The starting design was an 81-residue helical minibinder with no settled position on its target, a NifB/NifX family molybdenum-iron cluster-binding protein from Pseudomonadota. All the structures and binding effects described here were computed, and none was measured.

Target sequence: MMSSPDAQQIHSLQLATGERLVAVATKGNVQIDQHFGHADDFKIYAVGSNGVRYIETRVVEHYCQGGYGDEDTWAIILRALADCSALFVARIGDGPRAKLTAAGIRPIDDYPFEAIEEAIAAWHQQVATA

Starting binder sequence: SSVELQLKSVVRQVERAIRIFRKARKKAKTKDERKEVREKVLKEFKRLKARRDELEKQDPSQVELIDKVKRLLKKLFDIAD

Structure prediction before any mutation:
């Protein structure tokens, strides 16, 4: 009965008012420990005034520095991050940084190996006061 | 000595590591030499971060020193590439 397109979007739209989605490059769902180019997936969190909560993991093919002109890999990554405001990584090169920024996804590399939820909360607090 | 003094010691250790590894990175000519520097930087980064984490657990009120170590550790980490 409820297989409408709206029902299929509910998971990605399970946001309270004022929440935003952010992605994290992590292997263990504890620390921001992955270089952008070596991440096999991104863990998606919602952040808002009520805190930080895990949403889901999105699988991607990792970006390789030798992959000039690999539009299929970039399309997969950008689709996976399309609803995210930011991506937390341990490290990211200048090229991928520029491409994510142009797509409206802010790359955040200020918190290498820091606890995921603490880093997201600290970042959110800074942007909320700007 | 207190957690404050131990955090000040961590600050000096990270600052020293930054100076040492910046020089080593500049002197590294081959891919193997650069890889060796990267591995040493990451090992030192993880050691000093673990020490900061331990001290933060003991006295989380040392906000300014903890934040200073965090910023310095970011600078050290950046040398790894």
């Amino acid at each position: 009965m409820m297989s409408s397109p709206d029902a299929q979007q509910i998971h990605s739209l399970q946001l309270a008012t004022g929440e935003r989605l952010v992605a994290v490059a992590t292997k263990g769902n504890v620390q921001i420990d992955q270089h952008f180019g070596h991440a096999d997936d991104f863990k998606i969190y919602a952040v808002g005034s009520n805190g930080v909560r895990y949403i889901e993991t999105r699988v991607v093919e990792h970006y390789c520095q030798g992959g000039y002109g690999d539009e299929d890999t970039w399309a997969i990554i950008l689709r996976a991050l399309a609803d995210c405001s930011a991506l937390f990584v341990a490290r990211i090169g200048d090229g991928p940084r520029a491409k994510l920024t142009a797509a409206g996804i802010r790359p955040i590399d200020d918190y290498p190996f820091e606890a995921i939820e603490e880093a997201i909360a600290a970042w959110h607090q800074q942007v909320a006061t700007a | 000595s207190s957690v404050e003094l131990q955090l000040k010691s961590v600050v000096r250790q990270v600052e020293r590591a930054i100076r040492i590894f910046r020089k080593a990175r500049k002197k590294a000519k081959t891919k193997d030499e650069r890889k060796e520097v990267r591995e040493k930087v990451l090992k030192e980064f993880k050691r000093l971060k673990a020490r900061r984490d331990e001290l933060e657990k003991q006295d989380p009120s040392q906000v300014e020193l903890i934040d200073k170590v965090k910023r310095l550790l970011k600078k050290l980490f950046d040398i790894a590439d």

Each mutant carried a single change to the baseline, meaning the best binder up to that point.

## Mutant 1: D81Y

With D81Y, affinity was predicted to stay put. Replacing the binder's C-terminal aspartate with an aromatic ring left the complex as poorly defined as before, so there were no contacts to interpret. The starting design remained the baseline.

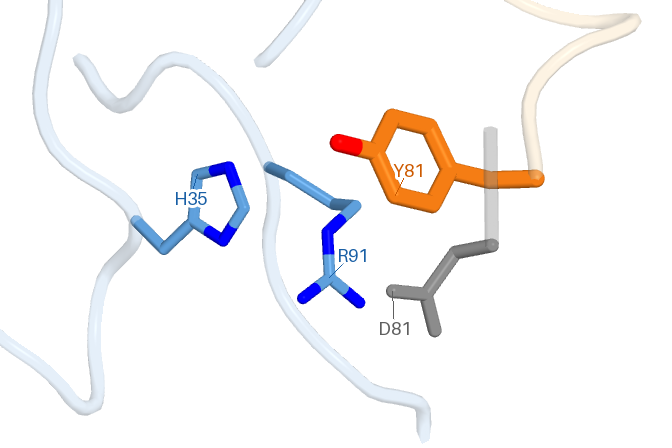
D81Y with target H35 and R91, coloured as in all close-ups: old side chain gray, new one orange, target residues blue. The close-ups each come from a single predicted structure, whose polar contacts are dashed; the text counts only contacts that most of the models share.

## Mutant 2: K46M

I'd call K46M a predicted winner for binding. The binder now took up a defined position, with M46 on its second helix resting against target F113. A flexible, nonpolar methionine probably suited that ring better than a charged lysine did. This mutant became the baseline.

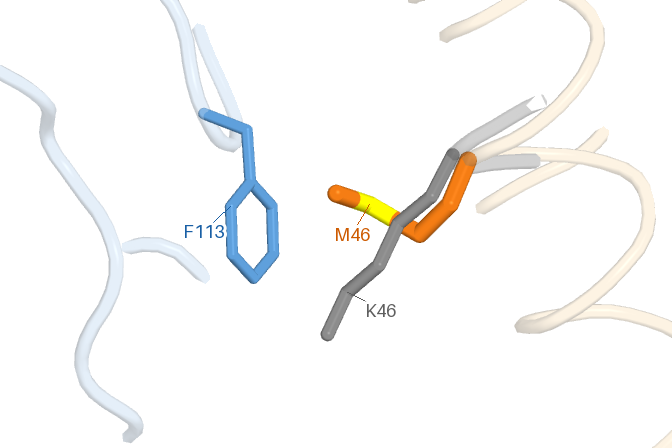
K46M beside target F113.

## Mutant 3: F45D

With F45D in place, modelled binding was far weaker than for the baseline. Binder F45, on helix 2, had lain against target P112 and F113, and the mutant could not be placed reliably. Aspartate presumably covered little of that nonpolar patch while bringing a charge that is costly to bury.

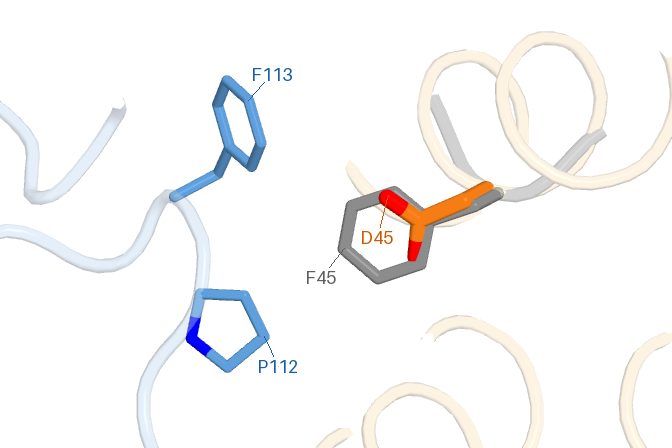
F45D laid onto the baseline pose, with target P112 and F113.

## Mutant 4: R52K

Introduced into the baseline, R52K produced a large loss in predicted binding. The helix 2 arginine had formed a salt bridge with target E114, and with lysine the binding mode became uncertain. Since the charge was preserved, arginine's longer reach or hydrogen-bonding geometry may have been what mattered.

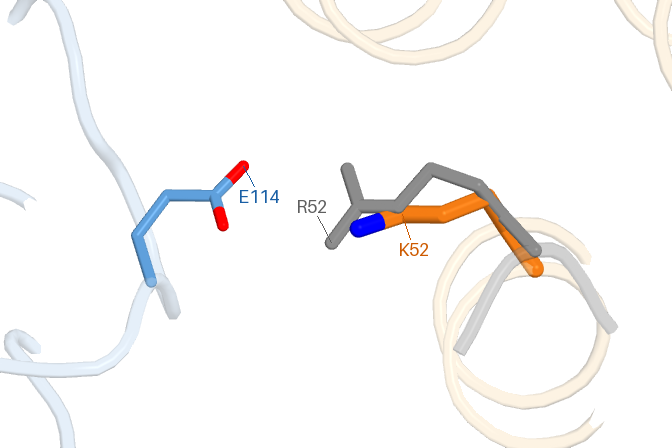
R52K beside target E114.

## Mutant 5: F77L

Affinity was expected to fall with F77L. On binder helix 3, F77 had nestled among target A90, R91, P112 and F113, whereas the leucine mutant had no dependable placement. Leucine is also hydrophobic, so I suspect the ring's size and flat face helped it span these target loops.

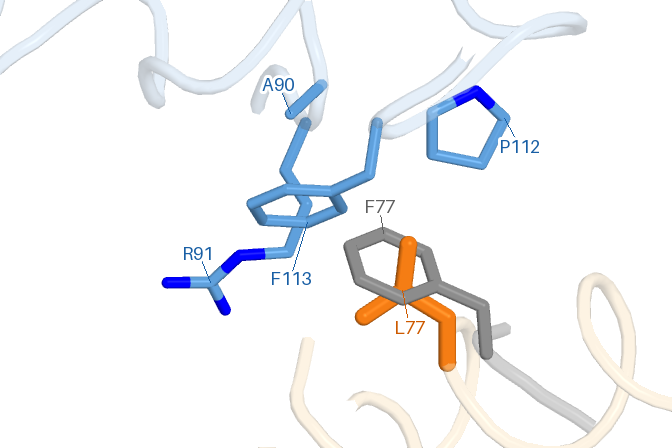
F77L among target A90, R91, P112 and F113.

## Mutant 6: K74H

K74H was a heavy loser for computed binding. From helix 3, the lysine had hydrogen-bonded to the backbone of target D109 and leaned on target D110 and P112. Histidine left the complex unresolved, plausibly because a shorter, mostly neutral side chain served this acidic loop poorly.

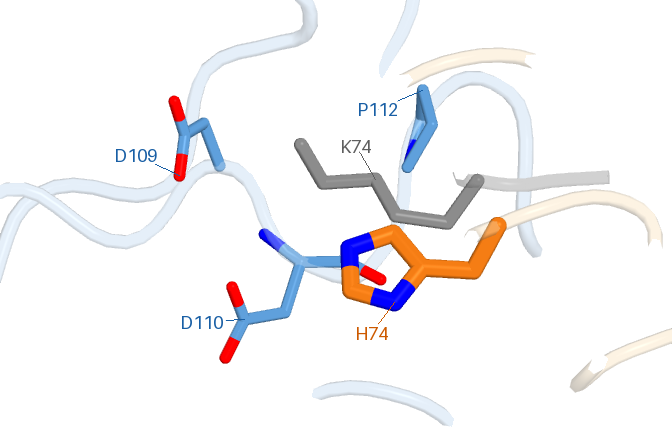
K74H with target D109, D110 and P112.

## Mutant 7: A80E

With A80E in place, predicted binding was about the same as for the baseline. The alanine at the end of helix 3 had only grazed target R91, and glutamate formed a salt bridge with it. The pairing may merely have repaid the cost of displacing water and ordering the side chains. The change was not kept.

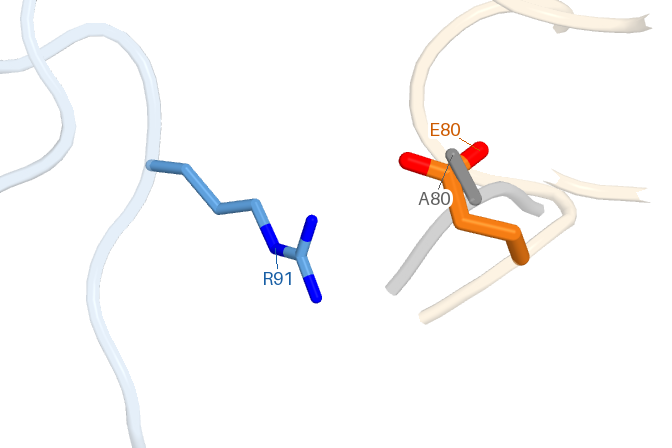
A80E beside target R91.

## Mutant 8: F45Y

Putting F45Y into the baseline brought a large loss in modelled binding. Phenylalanine had covered target P112 and F113, but the tyrosine mutant found no clear position. Tyrosine adds only a hydroxyl, which suggested little tolerance for extra length or polarity at the ring's tip.

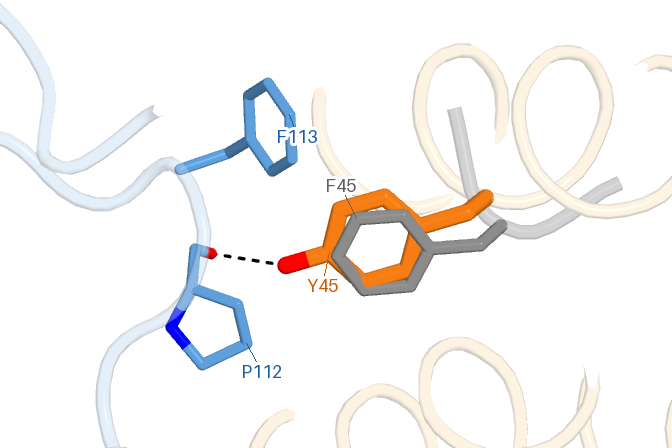
F45Y with target P112 and F113.

## Mutant 9: K70D

With K70D, affinity was predicted to drop sharply. The helix 3 lysine had only brushed target E114, yet the mutant lost its defined placement. So light a contact hardly explained the result, and repulsion between the new aspartate and the acidic target surface seemed the likelier cause.

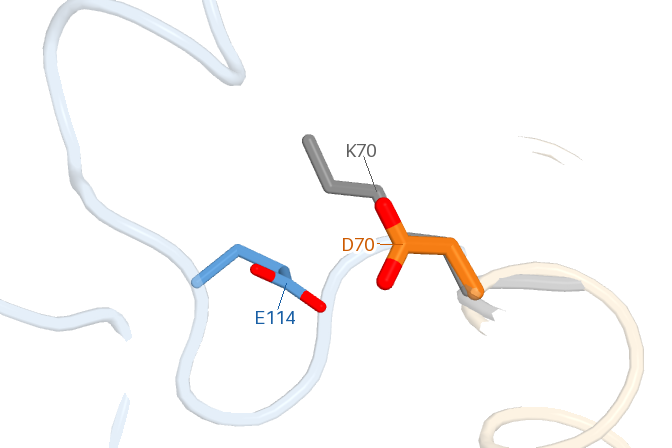
K70D laid onto the baseline pose, with target E114.

## Mutant 10: K49S

I'd call K49S a predicted loser by a wide margin. The helix 2 lysine had run along target F113 and E114 and donated a hydrogen bond to the F113 backbone. Serine was probably too short for either job, and no convincing complex emerged. The baseline still carried K46M alone.

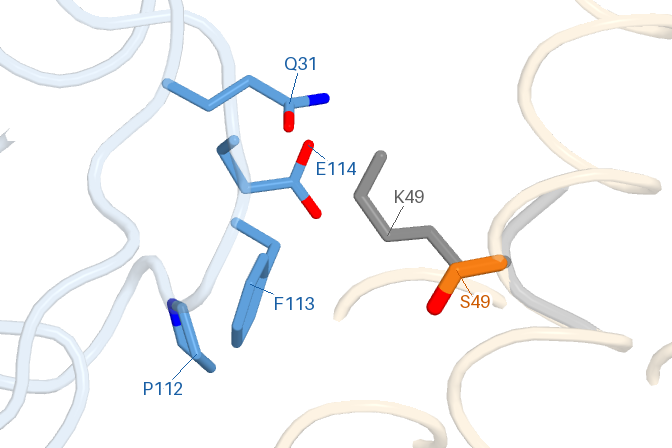
K49S laid onto the baseline pose, with target Q31, P112, F113 and E114.

## Mutant 11: K70R

With K70R in place, computed binding was far stronger than for the baseline. Where lysine had skimmed target E114, arginine lay against target Y111 and E114 and hydrogen-bonded to the backbone of target D110. Its broad guanidinium group apparently engaged the loop as lysine could not. A like-charge approach between binder R38 and target R91 also disappeared, which may have helped. K70R joined K46M in the baseline.

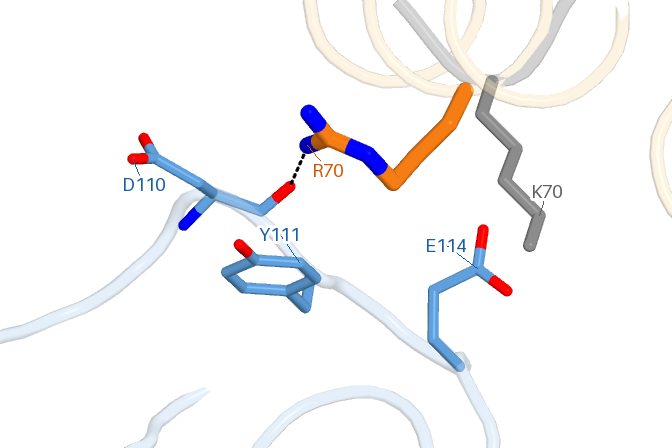
K70R with target D110, Y111 and E114.

## Mutant 12: E56K

Introduced into that baseline, E56K produced a large gain in predicted binding. The glutamate on binder helix 2 had sat close to E118, on a target helix, and lysine formed a salt bridge there instead. Reversing the charge probably paid twice, removing a repulsion and adding an attraction. E56K was carried forward too.

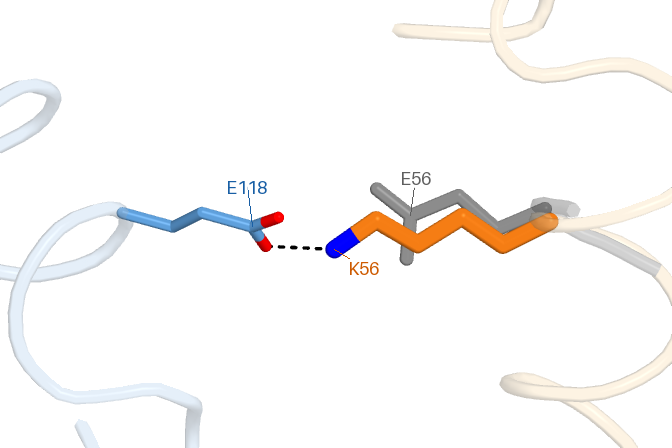
E56K beside target E118.

## Mutant 13: M46W

Affinity was expected to hold roughly steady with M46W. Tryptophan rested on target F113, as methionine had. Elsewhere, binder F45 lost its packing against target P112 and binder K49 its packing against target E114, while binder D53 no longer crowded the like charge of E114. These shifts may have cancelled out, and methionine stayed.

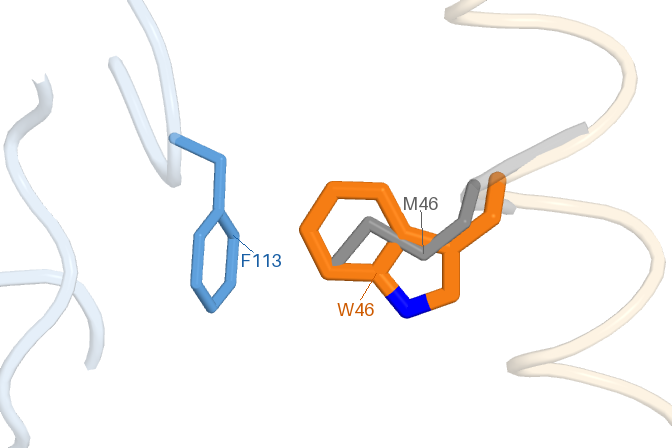
M46W beside target F113.

## Mutant 14: F45Y

Tried again with K70R and E56K present, F45Y was a loser for modelled binding. This time the complex stayed defined, with tyrosine touching target F113 and hydrogen-bonding to the backbone of target P112. However, the ring no longer packed against P112, nor did binder K49 against target E114. The new bond apparently did not make up for that.

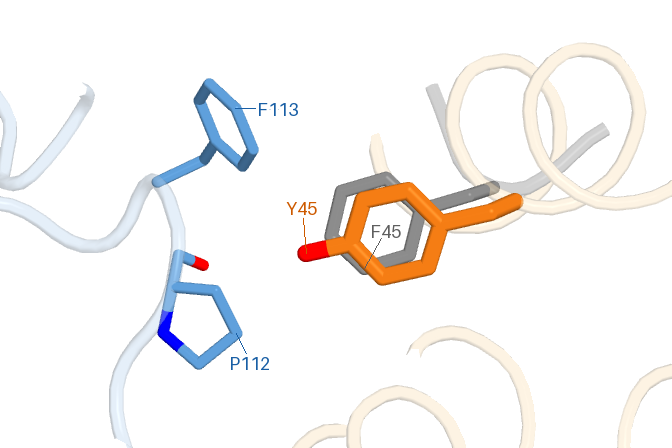
F45Y in the later baseline, with target P112 and F113.

## Mutant 15: R70N

With R70N in place, predicted binding was far weaker than for the baseline. Arginine had engaged target D110, Y111 and E114, whereas asparagine made no lasting contact, probably for lack of reach. Binder K74 also lost its packing and salt bridge with target D109, suggesting that R70 helped hold its neighbour against the loop.

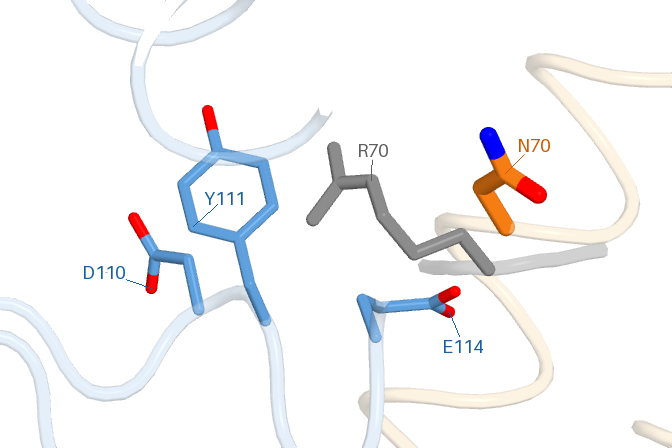
R70N with target D110, Y111 and E114.

## Mutant 16: R70M

Putting R70M into the baseline caused a large loss in computed binding. Methionine did reach the target, touching P112 and E114, but gave up the Y111 contact and the hydrogen bond to the D110 backbone. Nonpolar length seemed a poor substitute for a charged hydrogen-bond donor.

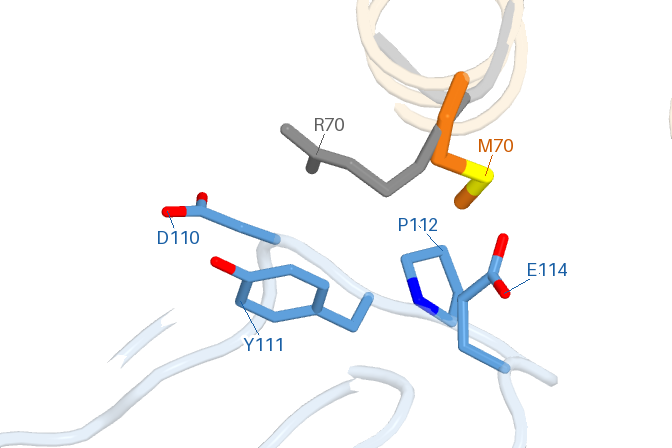
R70M with target D110, Y111, P112 and E114.

## Mutant 17: R70S

With R70S, affinity was predicted to fall steeply. Serine kept no stable hold on the loop that arginine had engaged. Binder K74 again lost its packing and salt bridge with target D109, and binder F45 came away from target P112. Shortening this side chain appeared to loosen the wider interface, and arginine stayed.

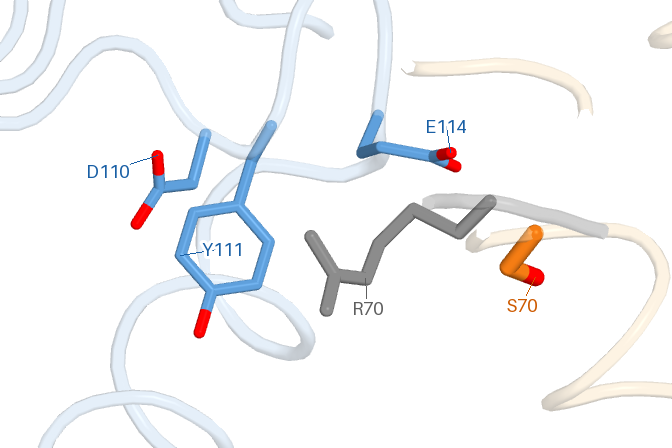
R70S with target D110, Y111 and E114.

## The final design

The best design was mutant 12, which combined K46M, K70R and E56K. It was predicted to bind far better than the start, through a well-defined interface built mainly from helices 2 and 3.

Final binder sequence: SSVELQLKSVVRQVERAIRIFRKARKKAKTKDERKEVREKVLKEFMRLKARRDELKKQDPSQVELIDKVRRLLKKLFDIAD

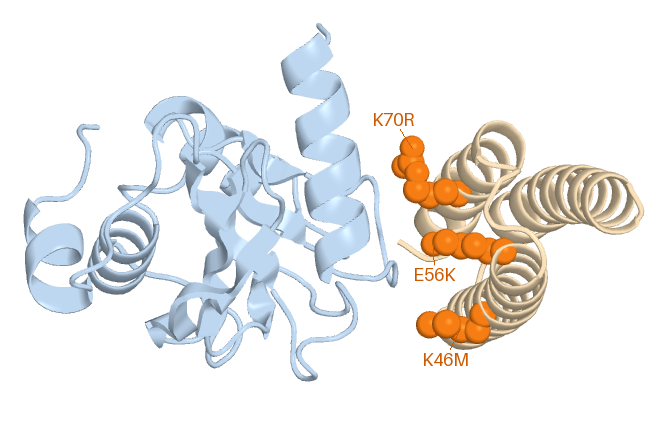
The final complex, with the target pale blue, the binder pale orange and the side chains from K46M, E56K and K70R as orange spheres.

## What this target wants

The predictions favor a nonpolar centre over target P112 and F113, with phenylalanine at binder positions 45 and 77 and methionine at 46, where tryptophan did about as well. Around it they favor long, positive side chains: binder K49 at the target's F113 backbone, R52 at target E114, K56 at target E118, R70 at the target's D110 backbone and K74 at target D109. Charge alone seemed insufficient, since arginine did far better than lysine at 52 and 70.

At the edge, binder D81 paired with target R91 in the final model, though offering R91 a glutamate from position 80 had brought no predicted gain in an earlier baseline. The predictions argue against acidic residues at binder positions 56 and 70, shorter side chains at 49, 70 and 74, leucine at 77, and a negative charge or even an added hydroxyl at 45.